Reading a nanobody interface on a Rieske protein

The nanobody studied here covers a loop-rich face of a Rieske (2Fe-2S) protein from Bacteroidia, where charged side chains lie among hydrophobic patches and exposed backbone. All structures and binding outcomes come from computation, not experiment.

Target: MKKIAICTTEECQSLGKKEVTIEGQPILIIYSDGKYYAIDSLCPHAKTRLISGRIEDETLTCANHGICFDLSDGAIRLDKIDEDLLEQLDVDNLPFGSLKIYPLTIENGMIMIEI

Starting nanobody: QVQLQESGGGLVQAGGSLRLSCAVSGSTSNIAVVGWYRQAPGKQREFVASIRSDGSTSYRDSVKGRFTISRDNAKNTVYLQMNSLKPEDTAVYYCNAQLPNTYPSSGPNNYWGQGTQVTVSS

The two are predicted to dock like this:
């Protein structure tokens, strides 16, 4: 893997979310509650852009169907998905995977990701 | 790979208690969350409880106050203490584990056990 500089911490804080494309991979950089995250920009369920998603308590909920993911490890937060949606999901045969997370570090005020 | 083995199910009268165990083996050094799910005949599998690597817990509303999820890291085992059991708790209970999905990792990151039957009689 190689480290790639994305933007300053100040820019990321100001935007809240920033999409970038690195070697054809759409990646979303998120600032929330003093922490930074790098995730796949497209929801695993329907490939909806996650920049429109709602962030709460270190989770991200996709705007399209309300699938919720943990920002720290990409796990599907079935405990945070609305009951109406859960009743429509076959949780032992989900047609989608978890959210891809990219390692992120801060070096001299610059957001760095490993890809 | 991760393997999950549930145990502790059985027949119990309403109002009784059971403790389920989920023994986790294989490549277990970095499990993000372990959860309990249940499936009654003719129904879809539903969430019951989960415990994350940081110790935080979540519960289905219908079991809050009656069920407690806990973890023994030394034994790589997650427990579900089920108190005040009701006939509607009757189901096969499954353990689930999710691994982190952090680049460059690939391959399966969601695992299920084989299930253990819980039957609550009136």
């Amino acid at each position: 893997m190689k480290k790639i500089a994305i933007c300053t911490t100040e820019e990321c804080q100001s935007l809240g979310k920033k999409e970038v494309t690195i070697e054809g991979q759409p990646i979303l950089i998120i600032y929330s509650d003093g922490k930074y995250y790098a995730i796949d920009s497209l929801c695993p369920h329907a490939k909806t852009r996650l920049i429109s998603g709602r962030i709460e308590d270190e989770t991200l909920t996709c705007a399209n169907h309300g699938i919720c993911f943990d920002l720290s490890d990409g796990a599907i937060r079935l405990d945070k998905i609305d009951e109406d949606l859960l009743e429509q999901l076959d949780v032992d045969n989900l047609p989608f995977g978890s959210l891809k997370i990219y390692p992120l570090t801060i070096e001299n005020g610059m957001i760095m990701i490993e890809i | 790979q991760v393997q999950l083995q549930e145990s502790g199910g059985g027949l119990v009268q309403a109002g009784g208690s059971l403790r389920l165990s989920c023994a986790v083996s294989g490549s277990t050094s970095n499990i993000a969350v372990v959860g309990w799910y249940r499936q009654a005949p003719g129904k879809q599998r539903e969430f019951v409880a989960s415990i994350r690597s940081d110790g935080s817990t979540s519960y289905r509303d219908s079991v809050k106050g009656r069920f407690t999820i806990s973890r023994d890291n030394a034994k790589n085992t997650v427990y579900l203490q089920m108190n005040s059991l009701k006939p509607e708790d009757t189901a096969v209970y499954y353990c689930n584990a999710q691994l982190p999905n952090t680049y460059p990792s690939s391959g399966p990151n969601n695992y299920w056990g084989q299930g253990t039957q819980v039957t609550v009689s009136s």

Residues are numbered sequentially along each chain, not by an antibody scheme. Every mutation is in the binder, and each round is built on and compared with the current lead, initially the starting nanobody.

Round 1. What happens with p.Ser50Val in CDR2 and p.Tyr103Asn in CDR3?

Result: Computed binding goes down sharply, leaving no reliable pose. Binder Ser50 only grazes target Asp79, whereas binder Tyr103 rests against target Met1, Lys100, Tyr102 and Ile115 and pairs its backbone with target Ile101. Losing that broad ring is a plausible cause, though the two mutations are not separated.

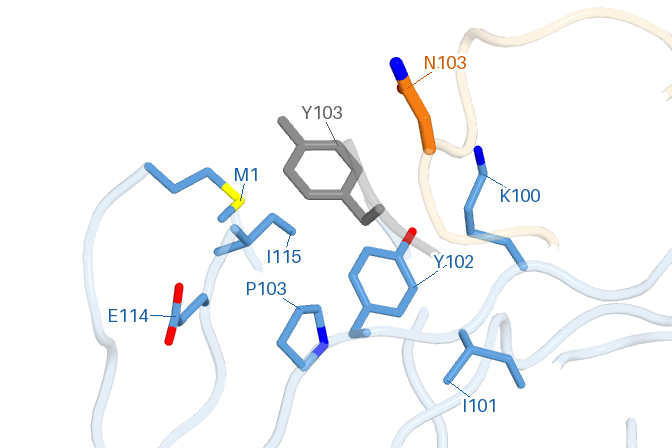
p.Tyr103Asn overlaid on the earlier pose near target Met1, Lys100, Tyr102 and Ile115, with the old side chain gray, the new one orange and target residues blue. Here and below, any dashes link polar atoms that lie close in one sampled model; the text counts only contacts that most of the models share.

Round 2. How does the lead respond to p.Arg52Glu in CDR2 with p.Gln98Tyr and p.Asn101Lys in CDR3?

Result: The trio is predicted to impair binding severely, and no dependable complex emerges. Binder Arg52 forms salt bridges with target Asp70 and Asp73, which glutamate would likely repel. In the lead, binder Gln98 hydrogen-bonds to the backbone of target Ile76, and binder Asn101 to that of target Ser98 and Leu99. Any of these could be the costly loss.

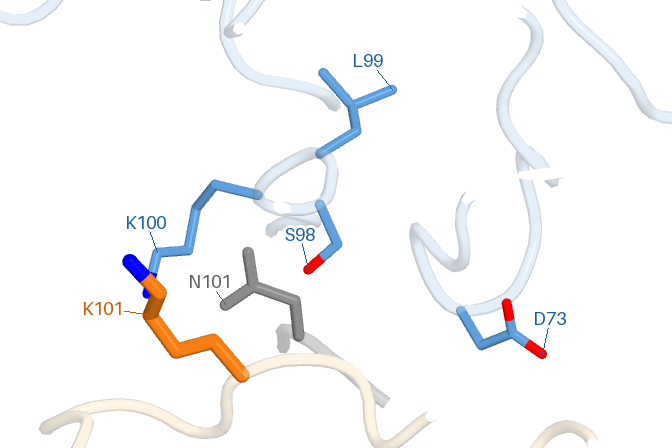
p.Asn101Lys overlaid on the earlier pose beside target Asp73, Ser98, Leu99 and Lys100.

Round 3. What follows from p.Arg52Asp together with p.Pro100Arg in CDR3?

Result: Computed binding goes far down, with no trustworthy placement. Binder position 52 again brings an acid toward two target aspartates. Arginine at binder 100 might complement target Asp73, which the proline touches, but any such benefit fails to rescue the pair.

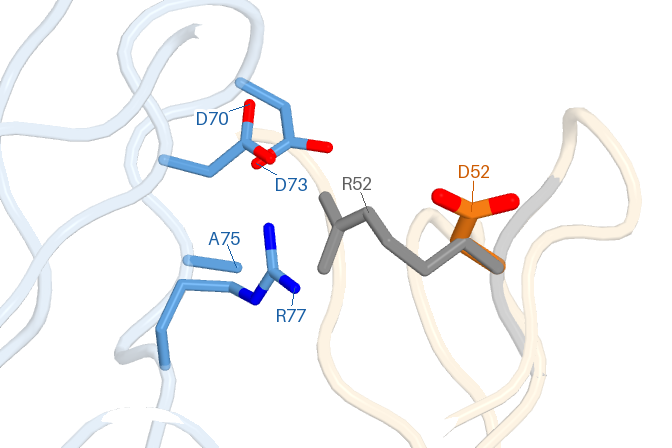
p.Arg52Asp overlaid on the earlier pose near target Asp70, Asp73 and Arg77.

Round 4. What if two CDR3 prolines change, through p.Pro100Lys and p.Pro104Tyr?

Result: This is predicted to impair binding greatly, and the pose becomes uncertain. In the lead, binder Pro100 lies against target Asp73 and binder Pro104 against target Met1. Proline restricts the backbone, so removing both may loosen the loop, or the tyrosine may simply fit poorly.

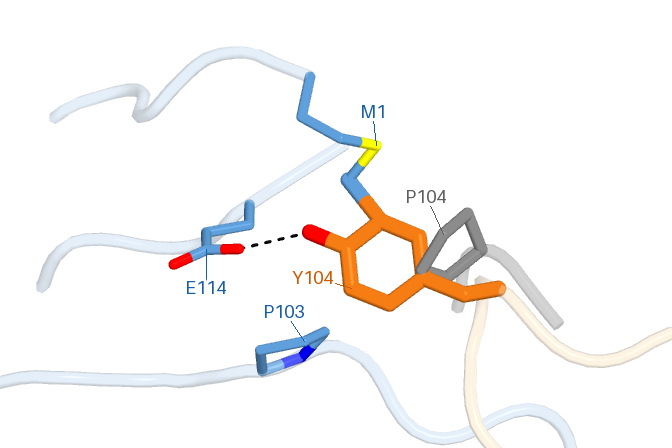
p.Pro104Tyr near target Met1, Pro103 and Glu114.

Round 5. How do p.Tyr103Asn and p.Ser105Asn, both in CDR3, fare?

Result: Computed binding goes down, and the nanobody sits differently. Neither asparagine holds a lasting contact with the target. Binder Ser105 had only brushed target Lys100, so the loss of the tyrosine's extensive packing is the likelier explanation.

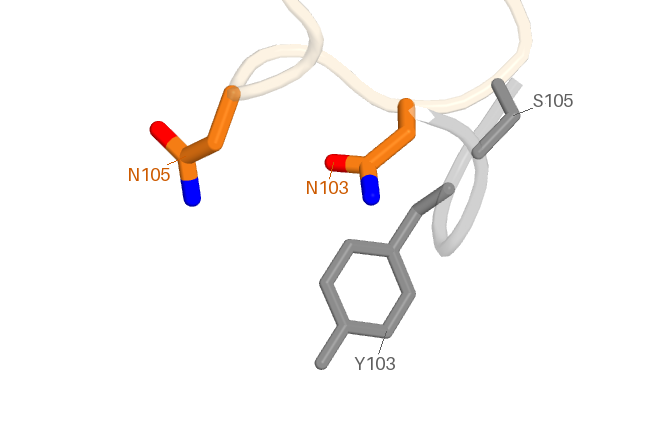
p.Tyr103Asn and p.Ser105Asn with the old binder overlaid on the new pose and no target residue near enough to draw.

Round 6. What does p.Arg52Tyr do alone?

Result: It is predicted to impair binding. The tyrosine touches and hydrogen-bonds to target Arg77 and Asp79, and it removes a positive charge from beside Arg77. However, the salt bridges to target Asp70 and Asp73 disappear, suggesting that charge pairing here is worth more than the new contacts.

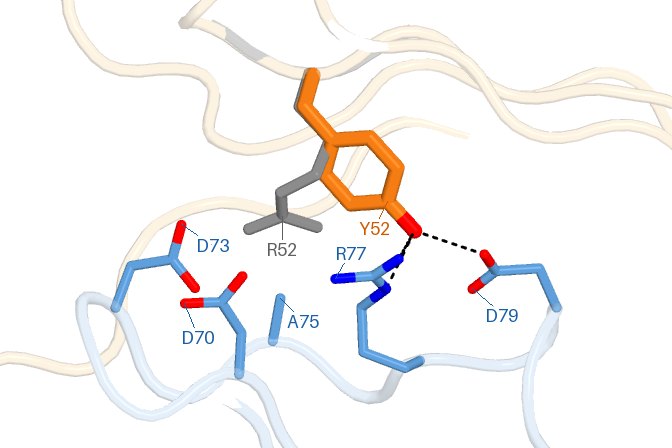
p.Arg52Tyr among target Asp70, Asp73, Arg77 and Asp79.

Round 7. What comes of p.Thr102Ser and p.Tyr103His in CDR3?

Result: Computed binding goes down steeply, without a credible docking arrangement. Serine lacks the methyl group of binder Thr102, a residue that leans on target Pro103. Histidine is aromatic but smaller and more polar than tyrosine. Both changes may thin the packing at this end of the interface.

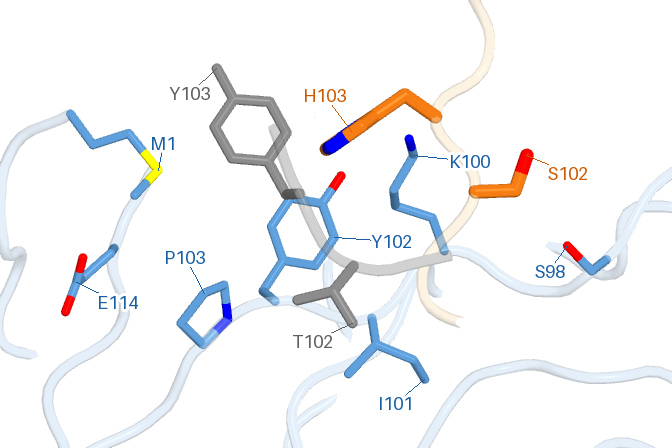
p.Tyr103His and p.Thr102Ser overlaid on the earlier pose near target Met1, Lys100, Tyr102 and Pro103.

Round 8. What is the effect of p.Ala32Ser in CDR1, p.Asp54Asn in CDR2 and p.Pro104Gly in CDR3?

Result: Together they are predicted to impair binding heavily, and no pose is convincing. Binder Ala32 touches target Asp73, while binder Asp54 has no stable partner. Glycine at binder 104 removes the ring that meets target Met1 and frees the backbone, making it a reasonable but unproven suspect.

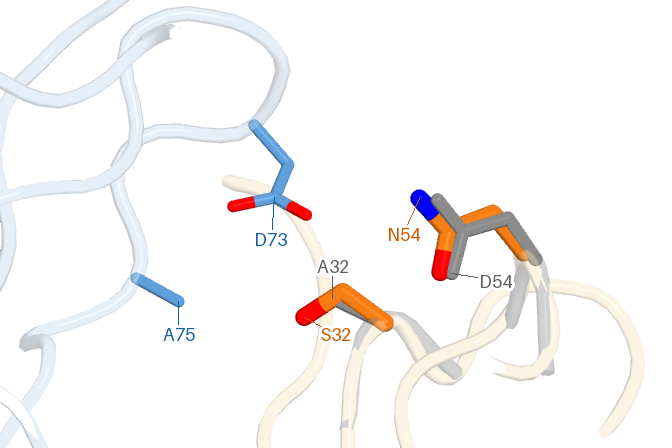
p.Ala32Ser and p.Asp54Asn overlaid on the earlier pose, with target Asp73 and Ala75.

Round 9. And p.Ala32Ser paired with p.Gln98Glu?

Result: Computed binding again goes far down, with the placement unresolved. Binder Gln98 contacts target Ala75 and the backbone of Ile76. Glutamate has a similar shape, but cannot donate a side-chain hydrogen bond and adds negative charge against an acid-rich surface. That could explain the drop, although the serine's share is unknown.

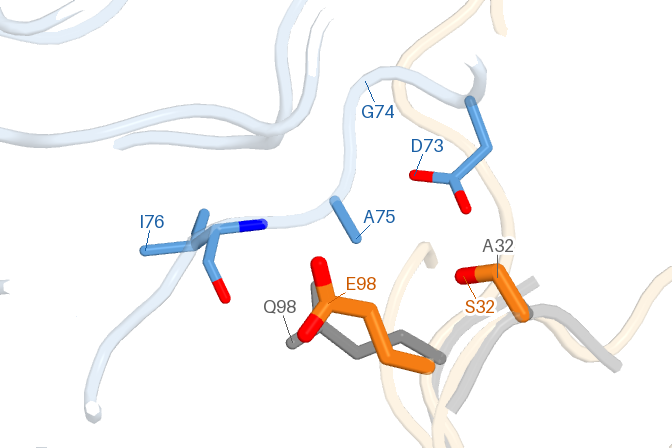
p.Gln98Glu and p.Ala32Ser overlaid on the earlier pose beside target Asp73, Ala75 and Ile76.

Round 10. What about p.Ser50Asn, p.Arg52Lys and p.Asn101Met?

Result: The set is predicted to impair binding markedly, yielding no reliable complex. Lysine keeps the charge at binder 52 with a shorter reach, and asparagine adds bulk near target Asp79. Methionine cannot reproduce the side-chain hydrogen bonds from binder Asn101 to target Ser98 and Leu99. The blame cannot be divided.

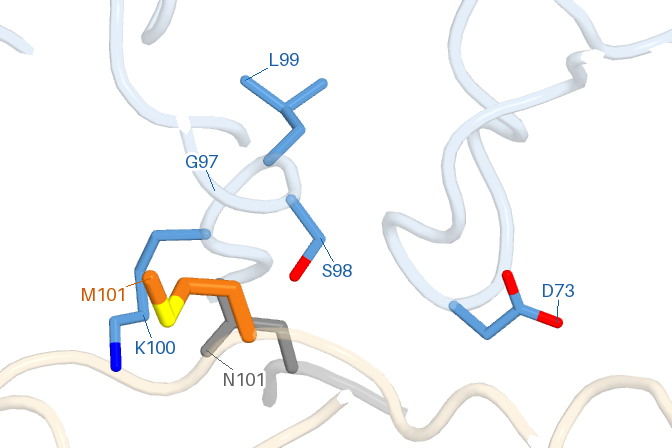
p.Asn101Met overlaid on the earlier pose near target Asp73, Ser98, Leu99 and Lys100.

Round 11. What does p.Asp54Asn do by itself?

Result: Computed binding goes up, and this variant becomes the current lead. Neither residue keeps a contact with the target, so contacts do not explain the gain. Removing a negative charge near an acidic face may help at longer range.

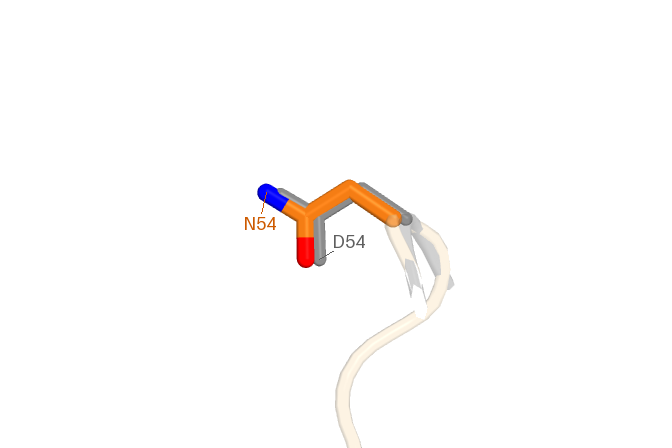
p.Asp54Asn, with no target residue near enough to draw.

Round 12. How do p.Val33Ile in CDR1 and p.Pro100Lys change things?

Result: The pair is predicted to improve binding, and both join Asn54 in the current lead. Binder Val33 hardly reached target Ala75, while the longer isoleucine rests on target Ala75 and Arg77. Binder Lys100 retains contact with target Asp73, a favorable charge match although no salt bridge appears. Neither mutation can claim sole credit.

Elsewhere, binder Tyr37 gains a hydrogen bond to the backbone of target Asp79, and binder Gln44 meets target Glu87. Against that, binder Glu46 nears the like-charged target Glu83, and binder Ala32, Arg45 and Arg52 each lose some packing.

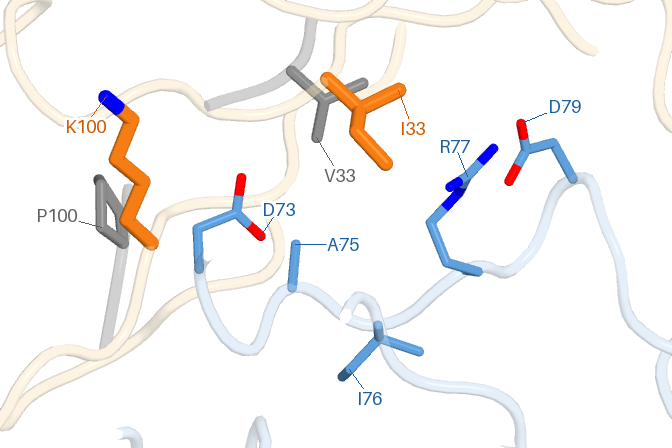
p.Val33Ile and p.Pro100Lys near target Asp73, Ala75 and Arg77.

Round 13. What happens with p.Thr102Val alone?

Result: Computed binding goes down sharply. Valine matches threonine's shape without its hydroxyl, yet the residue leaves target Pro103 and bonds through its backbone to target Ser98. Binder Asn101 loses its backbone pairing with target Asp73, and binder Arg45 loses contact with target Val91. The loop appears to slip, and its new contacts do not compensate.

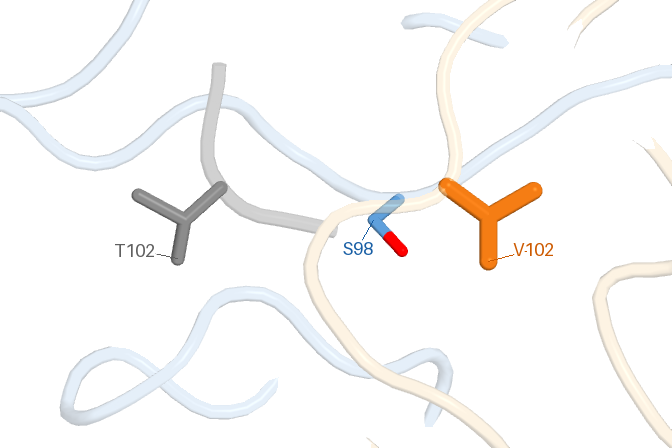
p.Thr102Val beside target Ser98, with the old binder overlaid on the new pose.

Round 14. What is the outcome of p.Tyr103Trp?

Result: This single mutation is predicted to impair binding severely, leaving no dependable pose. The site framed by target Met1, Lys100, Tyr102 and Ile115 may not accommodate a double ring. With the asparagine and histidine variants, this suggests a need for tyrosine's particular size and shape.

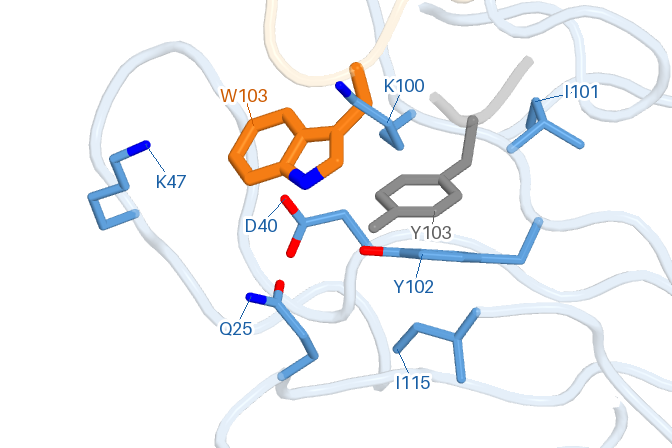
p.Tyr103Trp overlaid on the earlier pose near target Lys100, Ile101, Tyr102 and Ile115.

Round 15. How does p.Gln98Leu fare?

Result: Computed binding goes down drastically, and no placement is convincing. In the current lead, binder Gln98 rests against target Ile76, which might seem to suit leucine. That contact does not explain the loss, but an unbranched, neutral amide may fit here better than leucine, tyrosine or glutamate.

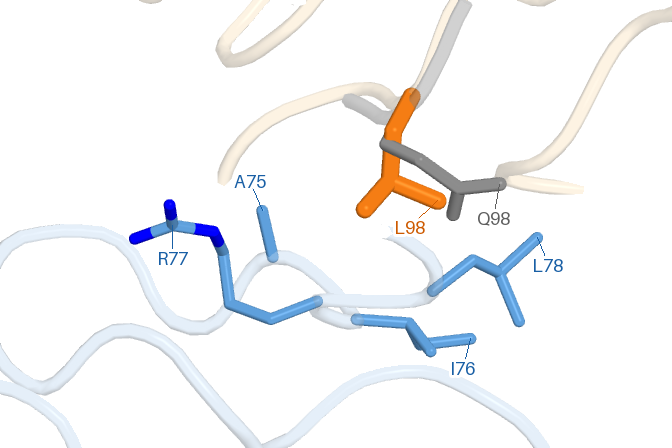
p.Gln98Leu overlaid on the earlier pose beside target Ala75, Ile76, Arg77 and Leu78.

Round 16. What results from p.Ala32Ser with p.Leu99Thr and p.Thr102Val in CDR3?

Result: The combination is predicted to improve binding, and all three enter the current lead. Binder Ser32 hydrogen-bonds to target Asp73, which the alanine only skimmed. Binder Thr99, like the leucine before it, has little contact. Binder Val102 now stays on target Pro103 and also reaches Asp73, while binder Tyr37 picks up target Leu86. Since valine alone was predicted to be harmful, its companions seem to change how the loop settles, though their separate roles are unknown.

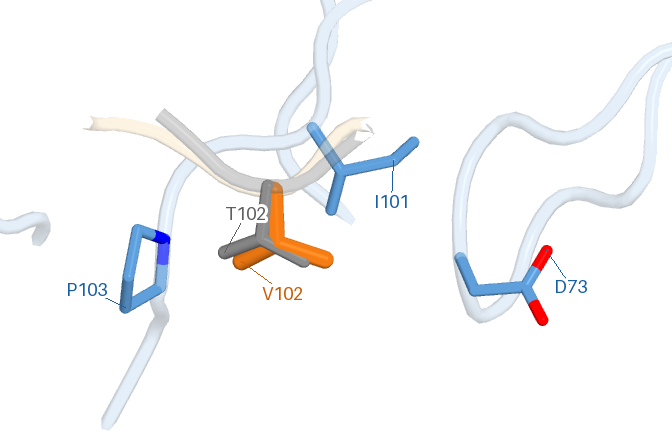
p.Thr102Val near target Asp73, Ile101 and Pro103.

The best design overall is the round 16 lead, carrying p.Ala32Ser, p.Val33Ile, p.Asp54Asn, p.Leu99Thr, p.Pro100Lys and p.Thr102Val. Its predicted binding is far better than the start's, and its interface is modelled with confidence.

Final nanobody: QVQLQESGGGLVQAGGSLRLSCAVSGSTSNISIVGWYRQAPGKQREFVASIRSNGSTSYRDSVKGRFTISRDNAKNTVYLQMNSLKPEDTAVYYCNAQTKNVYPSSGPNNYWGQGTQVTVSS

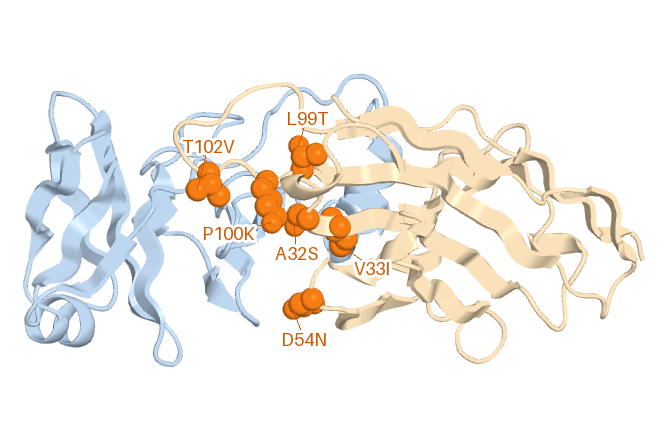
The whole final complex, with the target pale blue, the binder pale orange and side chains that differ from the start as orange spheres.

The predictions favor a binder that answers this target's acids with positive charges and hydrogen-bond donors: Arg52 for target Asp70, Ser32 and Lys100 for target Asp73, and neutral Asn54 in place of an acid. Binder Ile33 supplies hydrophobic contact with target Arg77. In CDR3, they favor Gln98 against target Ile76, Asn101 bonding to target Ser98, Tyr103 in the site around target Met1 and Ile115, and Pro104 beside it. Binder Val102 is favored only alongside Ser32 and Thr99.

The unmutated framework also contributes in the model. Binder Tyr37 and Trp112 cover target Leu78, while binder Arg45 and Arg60 form salt bridges with target Asp92 and Glu83.

The clearest things to avoid are replacing binder Tyr103 or Gln98 and giving up the positive charge at 52. Changes to binder Asn101 and Pro104 also look risky, though they were tried only in combination. Above all, the predictions favor keeping CDR3 paired with the backbone of target Asp73 and Ile101.